A binder for this site on ImmR, an HTH-type transcriptional regulator from Eubacteriales, had to reconcile different kinds of chemistry in a small area. Aliphatic side chains on the helices offered nonpolar contact, while a tyrosine, asparagines, an aspartate and exposed backbone called for accurately placed hydrogen bonds. Covering the first kind of surface could easily disturb the geometry of the second.

The target sequence, possibly a single domain of the protein, was: MSKEEIASRLRAAREKAGYKQEDIANILGVTPQKVSSFETGRTRVDVDTLVTLCKLYNVDANDIMGIAPPEKNPLDRLITVYTRSRKNLSQEEKMRLARIILSDDDDEE

The starting binder was a nanobody: QVQLVESGGGLVQPGRSLRLSCAASGYDFSENQFAWYRQAPGKQRELVASINIDGFALYADSVKGRFTISRDNGKNTVYLQMNSLKPEDTAVYYCNVPGDEYWGQGTQVTVSS

Folding the sequences together gives this model.
Amino acid sequence: MSKEEIASRLRAAREKAGYKQEDIANILGVTPQKVSSFETGRTRVDVDTLVTLCKLYNVDANDIMGIAPPEKNPLDRLITVYTRSRKNLSQEEKMRLARIILSDDDDEE
Amino acid sequence: QVQLVESGGGLVQPGRSLRLSCAASGYDFSENQFAWYRQAPGKQRELVASINIDGFALYADSVKGRFTISRDNGKNTVYLQMNSLKPEDTAVYYCNVPGDEYWGQGTQVTVSS
């Protein structure tokens, strides 16, 4: 993932969390221009600062950096989505998912 | 229908302590971050402390080590414990859900001899 994409994701996370650049500058003890600089990719953000901001913004630092978590294969992604959603699925919908999961891949007909 | 009511401000001598409270209603309290801001006369409102949904807190450098933000999800209340108060801490203090348009009346803190 490019340096500019990481910076853009940090800016988006700040905006979604509702903080202004001045707020972040005040927390970090830096100028607002420094915050703008690492949100455009002009300045490198160090790891300690990145982790701190991700906690403040309530986002996963791996998502900001584009580092795949250990469960990034398609199965792990399906498990993650299902786990987040299963309380909203009806019993019939759960049974449908179970049938799909248990079906043999050779049944592509 | 949302409401934030700050209280606990007052006039105190330098070096003393105050505890601010913020009663929140109309929010899904446990699903929101909360923050304390302050505004001194003639200055812009500034972030002082923030606490996320997991209880992780961050502080402005000017108050680090002296102020503590906390939350009680059972009482829908956010607190700011302010120790070792200085004249520079004189301001109206507001709690807020960052990014939300609603602001309460605030509570005045005056630190003076």

Residues are numbered sequentially along each chain, not by an antibody numbering scheme. None of these binders was made or assayed, and all structures and binding effects are predictions.

In the starting model, the nanobody's Q33 (CDR1) and S50 (CDR2) each packed against and hydrogen-bonded to target Y19, while P98 and G99 of CDR3 met the target's G18–Y19 loop. Framework residues Y37 and L47 faced the target helix bearing D23, N26 and I27. Much of CDR2 lay along another target stretch, from T52 to N58. A script chose the mutations, applying each to the incumbent, the best design up to that point.

## Mutant 1: I53T

The CDR2 mutation I53T was predicted to be harmless but brought no gain. Isoleucine had packed against N58, a target loop residue, and threonine hydrogen-bonded to it instead. An asparagine can accept either kind of partner, and the two appeared to be worth about the same. The starting design remained the incumbent.

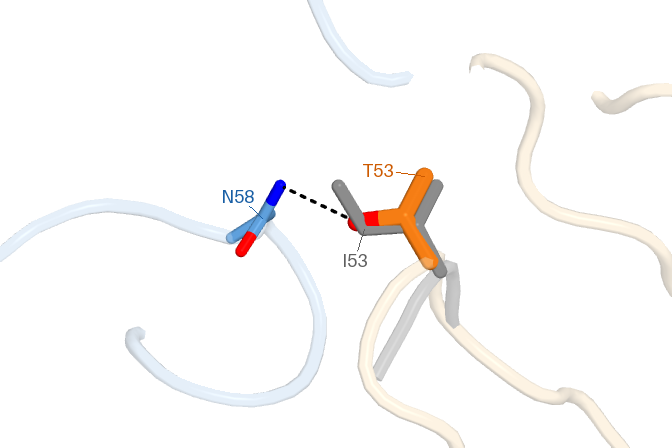
I53T beside target N58, with the old side chain in gray, the new one in orange and the target in blue. The close-ups each come from a single predicted structure, whose polar contacts are dashed; a bond that most other predictions lack is treated as absent in the text.

## Mutant 2: P98Y

With P98Y in CDR3, the modelled interface deteriorated severely. The compact proline ring had rested against target G18 and Y19, whereas the tyrosine mutant could not be placed on the target with confidence. Proline also restricts its own backbone, so the mutation may have both crowded the contact and loosened the loop. It was discarded.

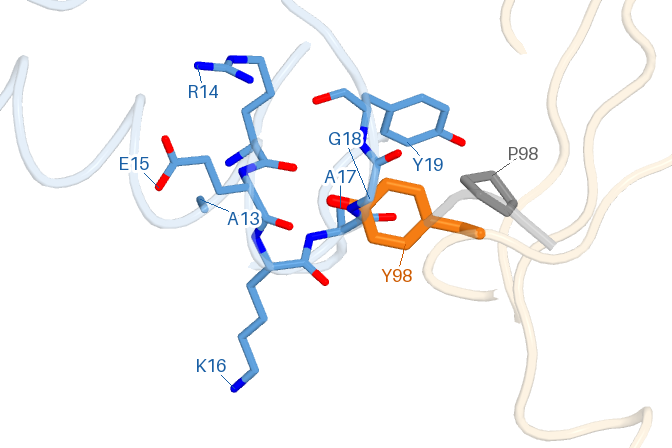
P98Y laid onto the earlier design's pose, with target residues A13 through Y19.

## Mutant 3: N32K

Predicted affinity was essentially unchanged by N32K in CDR1. Neither asparagine nor lysine made a lasting contact with the target, so the added length and positive charge apparently had nothing to act on. The incumbent stayed.

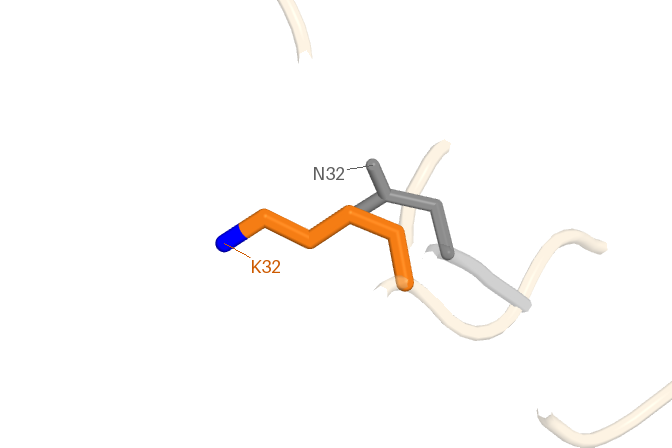
N32K, with no target residue near enough to be drawn.

## Mutant 4: L58A

The CDR2 mutant L58A outperformed the incumbent in silico. The binder's leucine had packed against target I27, T52 and L56, and alanine reached only I27. New contacts appeared nearby, however: binder D61 packed against target G29, and binder K64 hydrogen-bonded to the backbone of target I27. Binder Y37 lost its packing on target D23.

Removing a hydrophobic contact usually has a cost. Here the leucine may have acted as a spacer, and shortening it perhaps let the following stretch of the nanobody settle against the target. L58A was carried forward as the new incumbent.

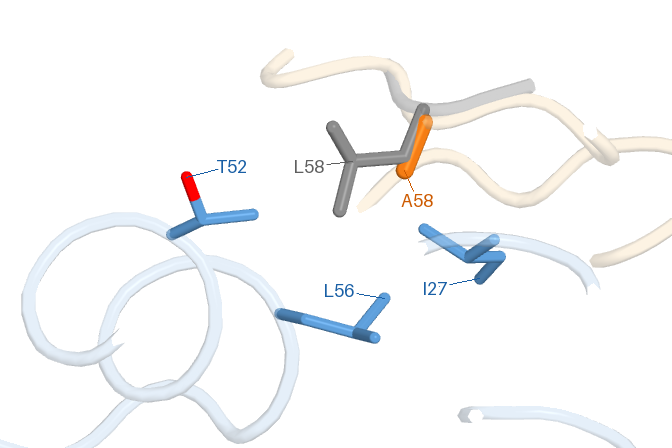
L58A with target I27, T52 and L56.

## Mutant 5: I53T in the L58A background

Tried on the new incumbent, I53T again left the modelled interface about as good as before. This time threonine only grazed target N58, where isoleucine had packed. Losing most of that contact at no evident cost suggested that it contributed little. Isoleucine was retained.

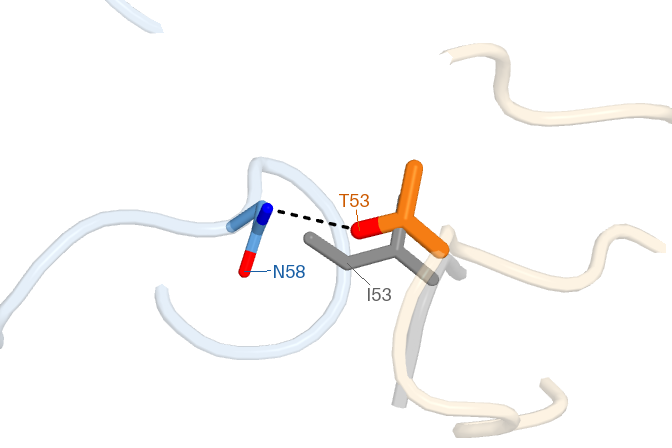
I53T in the L58A background, with target N58.

## Mutant 6: Q33N

Predicted affinity rose with Q33N in CDR1. Glutamine had packed on target Y19 and hydrogen-bonded to both that residue and the backbone of target L56. Asparagine gave up the packing, kept those bonds and added one to target N58. Elsewhere, binder F56 gained packing on target T52, and binder L47 lost contact with Y19.

The mutation preserved the amide while removing a methylene group. The shorter, less flexible side chain probably held that amide in a better position to bridge Y19 and the target's L56–N58 stretch. The design carrying L58A and Q33N became the incumbent.

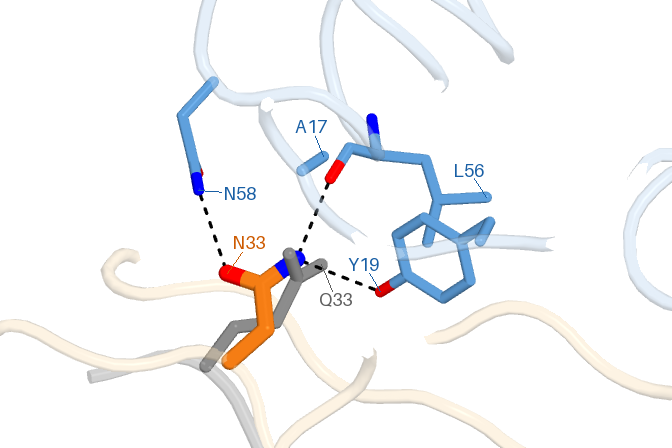
Q33N among target A17, Y19, L56 and N58.

## Mutant 7: P98I

P98I made the nanobody much less likely to bind, by the model. Isoleucine packed on target G18 and Y19 as proline had, and binder F56 gained contact with target L56. But binder N33 lost its hydrogen bonds to target Y19, N58 and the L56 backbone. As with tyrosine, a larger residue lacking proline's backbone constraint seemed to disturb the fit, even though the local contacts survived here. Proline stayed.

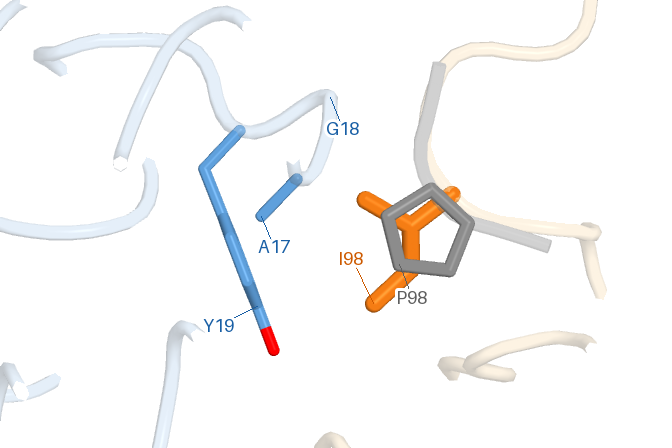
P98I against target A17, G18 and Y19.

## Mutant 8: Y59V

The CDR2 mutation Y59V was predicted to be neutral. Tyrosine had only brushed target N26 and I27, and valine brushed I27 alone. The model also showed a hydrogen bond from the binder's L47 backbone to target N26, and packing of binder F56 on target L56, without net benefit. The aromatic ring seemed dispensable, but the incumbent was not displaced.

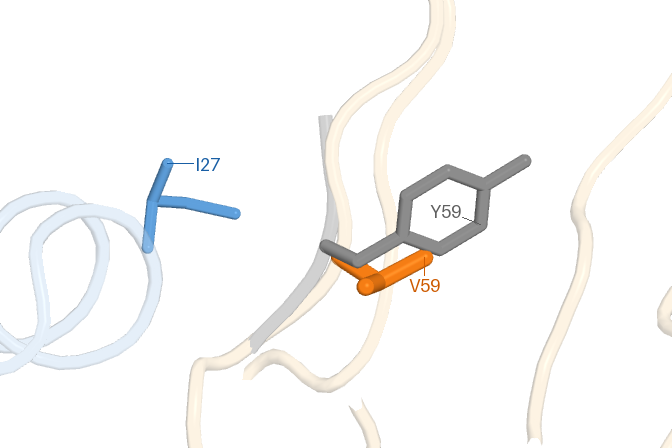
Y59V near target I27.

## Mutant 9: F56Q

Predicted affinity fell sharply when CDR2 received F56Q. Phenylalanine had packed against target T52 and K55, whereas glutamine made only glancing contact with K55. Binder L47 regained packing on target Y19, but the hydrogen bonds of binder N33 disappeared.

Threonine's methyl group and lysine's hydrocarbon stem can give an aromatic ring a good resting surface, although both residues are classed as polar. The ring probably steadied the binder on this helix and thereby helped keep N33 aligned. The mutation was rejected.

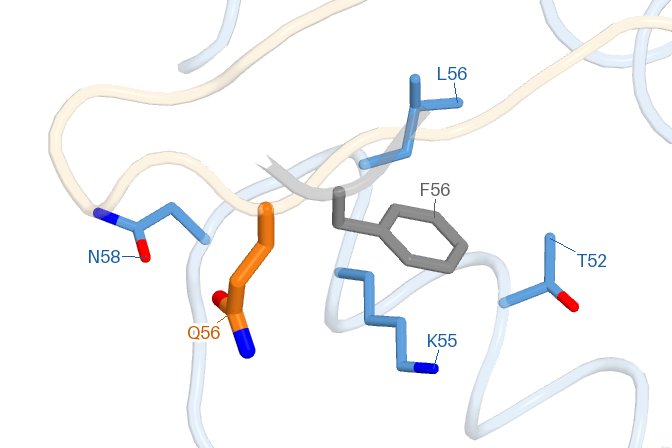
F56Q with target T52, K55, L56 and N58.

## Mutant 10: I53S

The I53S mutant underperformed in silico. Serine replaced isoleucine's packing on target N58 with a hydrogen bond, and binder F56 picked up target L56, but binder N33 lost its bonds to target Y19, N58 and the L56 backbone. Polarity alone was an unlikely cause, since threonine had been tolerated. Serine may have been too small to support the local arrangement, or may have drawn N58 away from N33. The incumbent held.

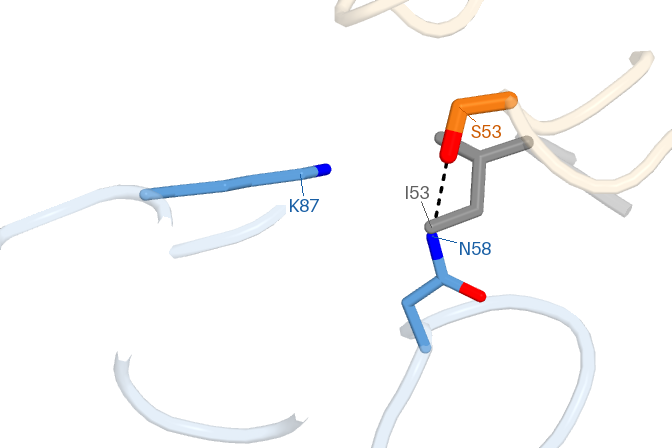
I53S with target N58 and K87.

## Mutant 11: S50K

S50K, in CDR2, was predicted to be very harmful. Serine had both packed against target Y19 and hydrogen-bonded to it, while the lysine mutant yielded no reliable bound arrangement. A long, charged side chain probably could not be accommodated where a small hydroxyl had fitted close to the tyrosine. Serine was kept.

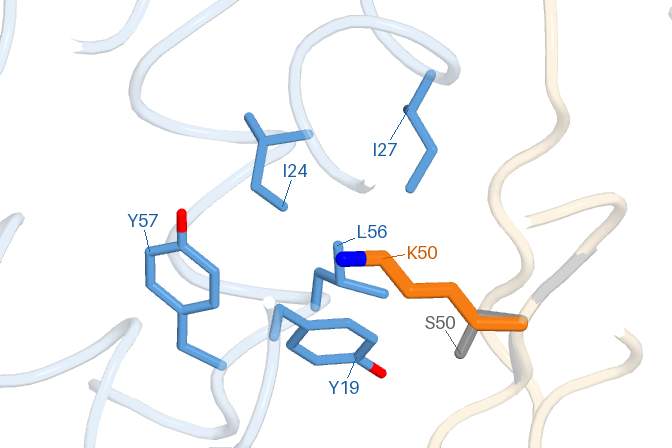
S50K laid onto the earlier design's pose, with target Y19, I24, I27, L56 and Y57.

## Mutant 12: P98F

The modelled interface deteriorated drastically with P98F. Proline's packing on target G18 and Y19 gave way to a complex whose geometry was uncertain. Phenylalanine lacks tyrosine's hydroxyl, so that group was unlikely to explain the P98Y result. Extra bulk, loss of the proline constraint, or both would account for tyrosine, isoleucine and phenylalanine alike. The mutant was set aside.

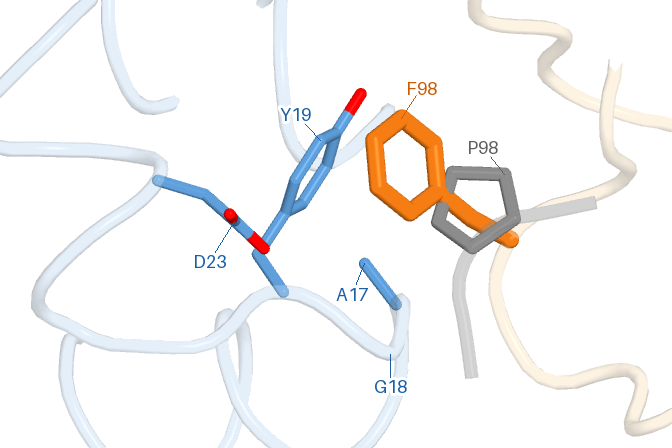
P98F with target A17, G18, Y19 and D23.

## Mutant 13: N33M

By the model, the N33M mutant was far less likely to bind. Asparagine's hydrogen bonds to target Y19, N58 and the L56 backbone were replaced by methionine packing on target A17, and binder F56 lost contact with target T52. Methionine is close to glutamine in size but has no amide, which suggested that this position depended on hydrogen bonding more than on filling space. N33 remained.

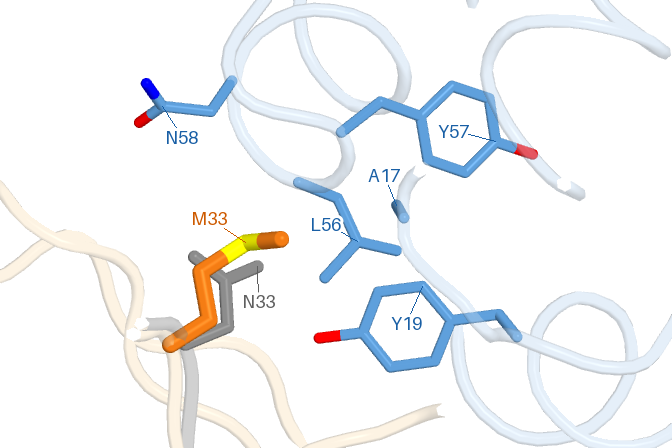
N33M among target A17, Y19, L56, Y57 and N58.

## Mutant 14: Y59F

Removing a hydroxyl through Y59F made no appreciable difference to predicted affinity. Phenylalanine skimmed target N26 and I27 just as tyrosine had. Together with the valine mutant, this marked binder position 59 as peripheral, and the incumbent kept its tyrosine.

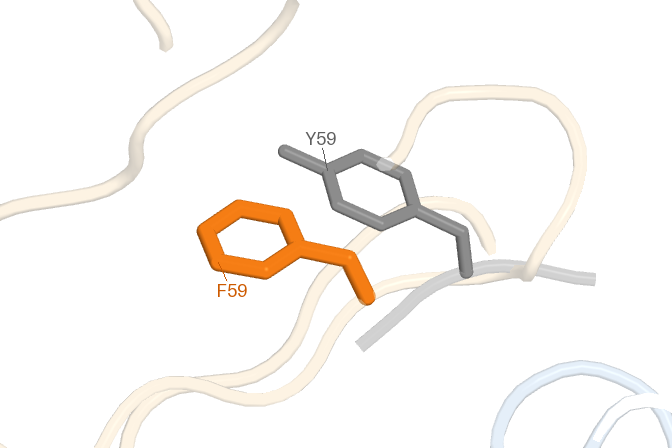
Y59F, with no target residue within drawing range.

## Mutant 15: G99S

Predicted affinity fell with G99S in CDR3. Glycine had formed a backbone-to-backbone hydrogen bond with target G18, and in the serine mutant the partner shifted to target A17. Glycine allows close approach and backbone angles that other residues disfavor, so even a small side chain may have forced a poorer alignment of the chains. The mutation was not adopted.

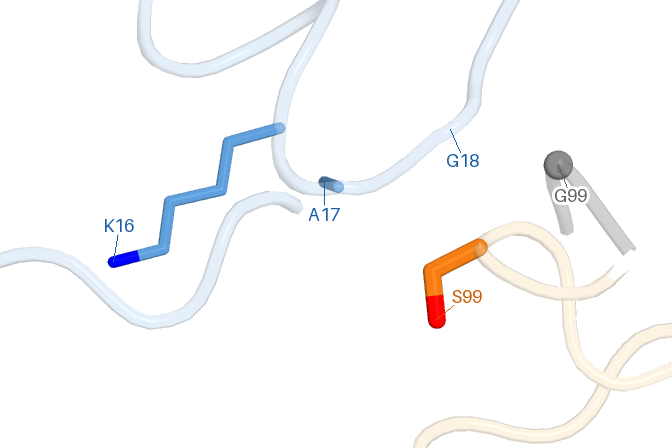
G99S beside target K16, A17 and G18.

## Mutant 16: G99L

G99L underperformed the incumbent in silico by a wide margin. Leucine packed on target A17 and G18, but glycine's backbone bond to G18 was gone. The progression from glycine through serine to leucine was consistent with a site where side-chain bulk obstructed backbone pairing, a loss that new nonpolar contact did not repay. Glycine stayed.

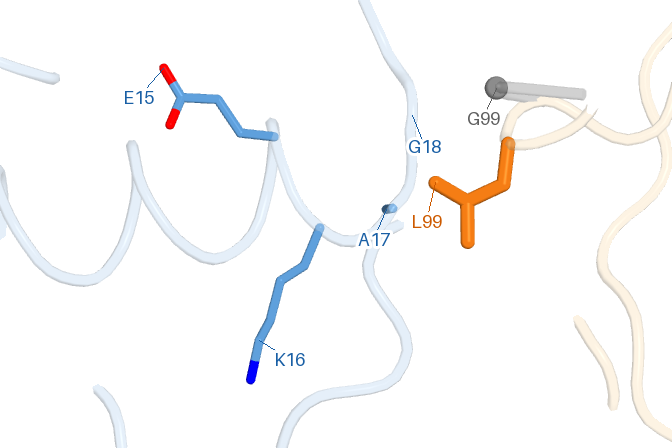
G99L with target E15, K16, A17 and G18, the old binder laid onto the new pose.

## Mutant 17: N52Y

The CDR2 mutation N52Y was predicted to be severely harmful. The binder's asparagine had hydrogen-bonded to the backbone of target K55, and with tyrosine the model found no convincing way to dock the nanobody. A large ring presumably could neither fit the same space nor present a hydrogen-bonding group at the same distance. The incumbent was unchanged.

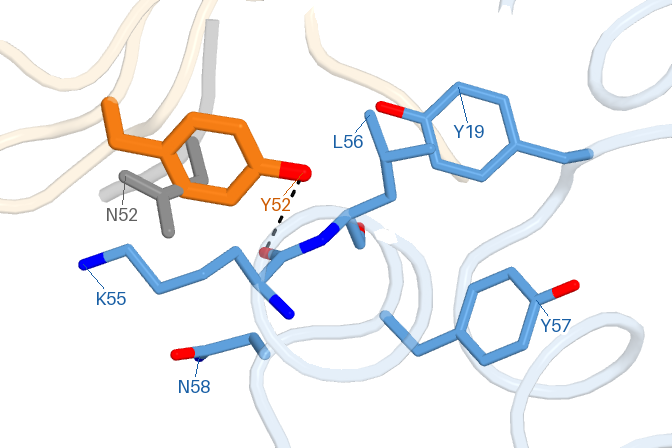
N52Y with target Y19, K55, L56, Y57 and N58.

## Mutant 18: I53L

I53L left the nanobody about as likely to bind, by the model. Leucine packed on target N58 as isoleucine had, indicating that the position of the branch mattered little when size and hydrophobicity were conserved. Isoleucine was retained.

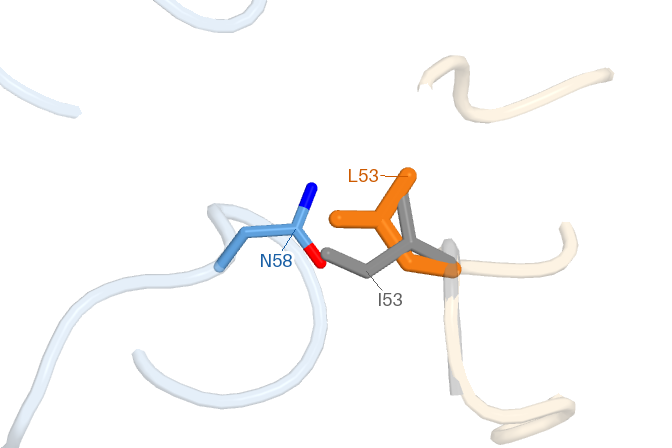
I53L beside target N58.

## The final design and the site's preferences

The best design carried Q33N and L58A, and it far outperformed the starting nanobody in silico, with a confidently modelled interface.

Its sequence was: QVQLVESGGGLVQPGRSLRLSCAASGYDFSENNFAWYRQAPGKQRELVASINIDGFAAYADSVKGRFTISRDNGKNTVYLQMNSLKPEDTAVYYCNVPGDEYWGQGTQVTVSS

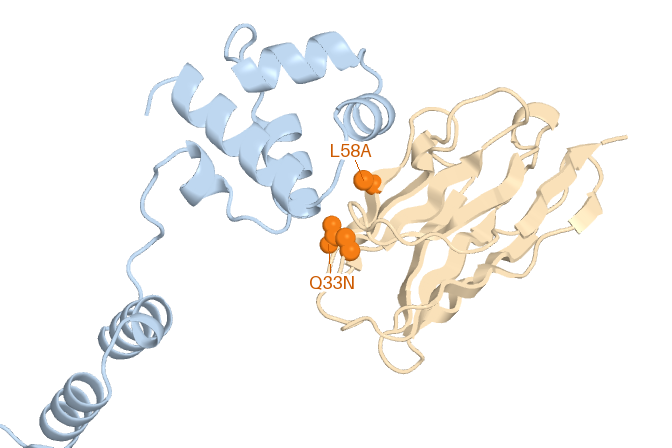
The final complex, with the target in pale blue, the binder in pale orange and the side chains changed by Q33N and L58A as orange spheres.

The predictions favored a close, largely polar fit around target Y19. Binder position 33 did best with a short amide linking target Y19, N58 and the L56 backbone. Small polar residues suited binder positions 50 and 52, with serine against target Y19 and asparagine against the K55 backbone. In CDR3, proline at 98 and glycine at 99 were preferred to every replacement tried, apparently because they let the loop lie against target G18 and Y19.

Nonpolar contact was favored selectively: an aromatic ring at binder position 56, resting on target T52 and K55, but only alanine at binder position 58, against target I27. The framework completed the final interface, with Y37 on target D23, L47 on D23 and I27, A60 on N26, and D61 on N26 and G29, although these binder positions were never mutated. Binder positions 32 and 59 tolerated the changes tried, and 53 accepted leucine or threonine but not serine.

The predictions argued against long or bulky side chains at binder positions 50, 52 and 98, any side chain at 99, and removal of the amide at 33 or the ring at 56. They also disfavored mutations elsewhere that broke the hydrogen bonds of binder N33, even when the mutated residue kept or gained a contact of its own.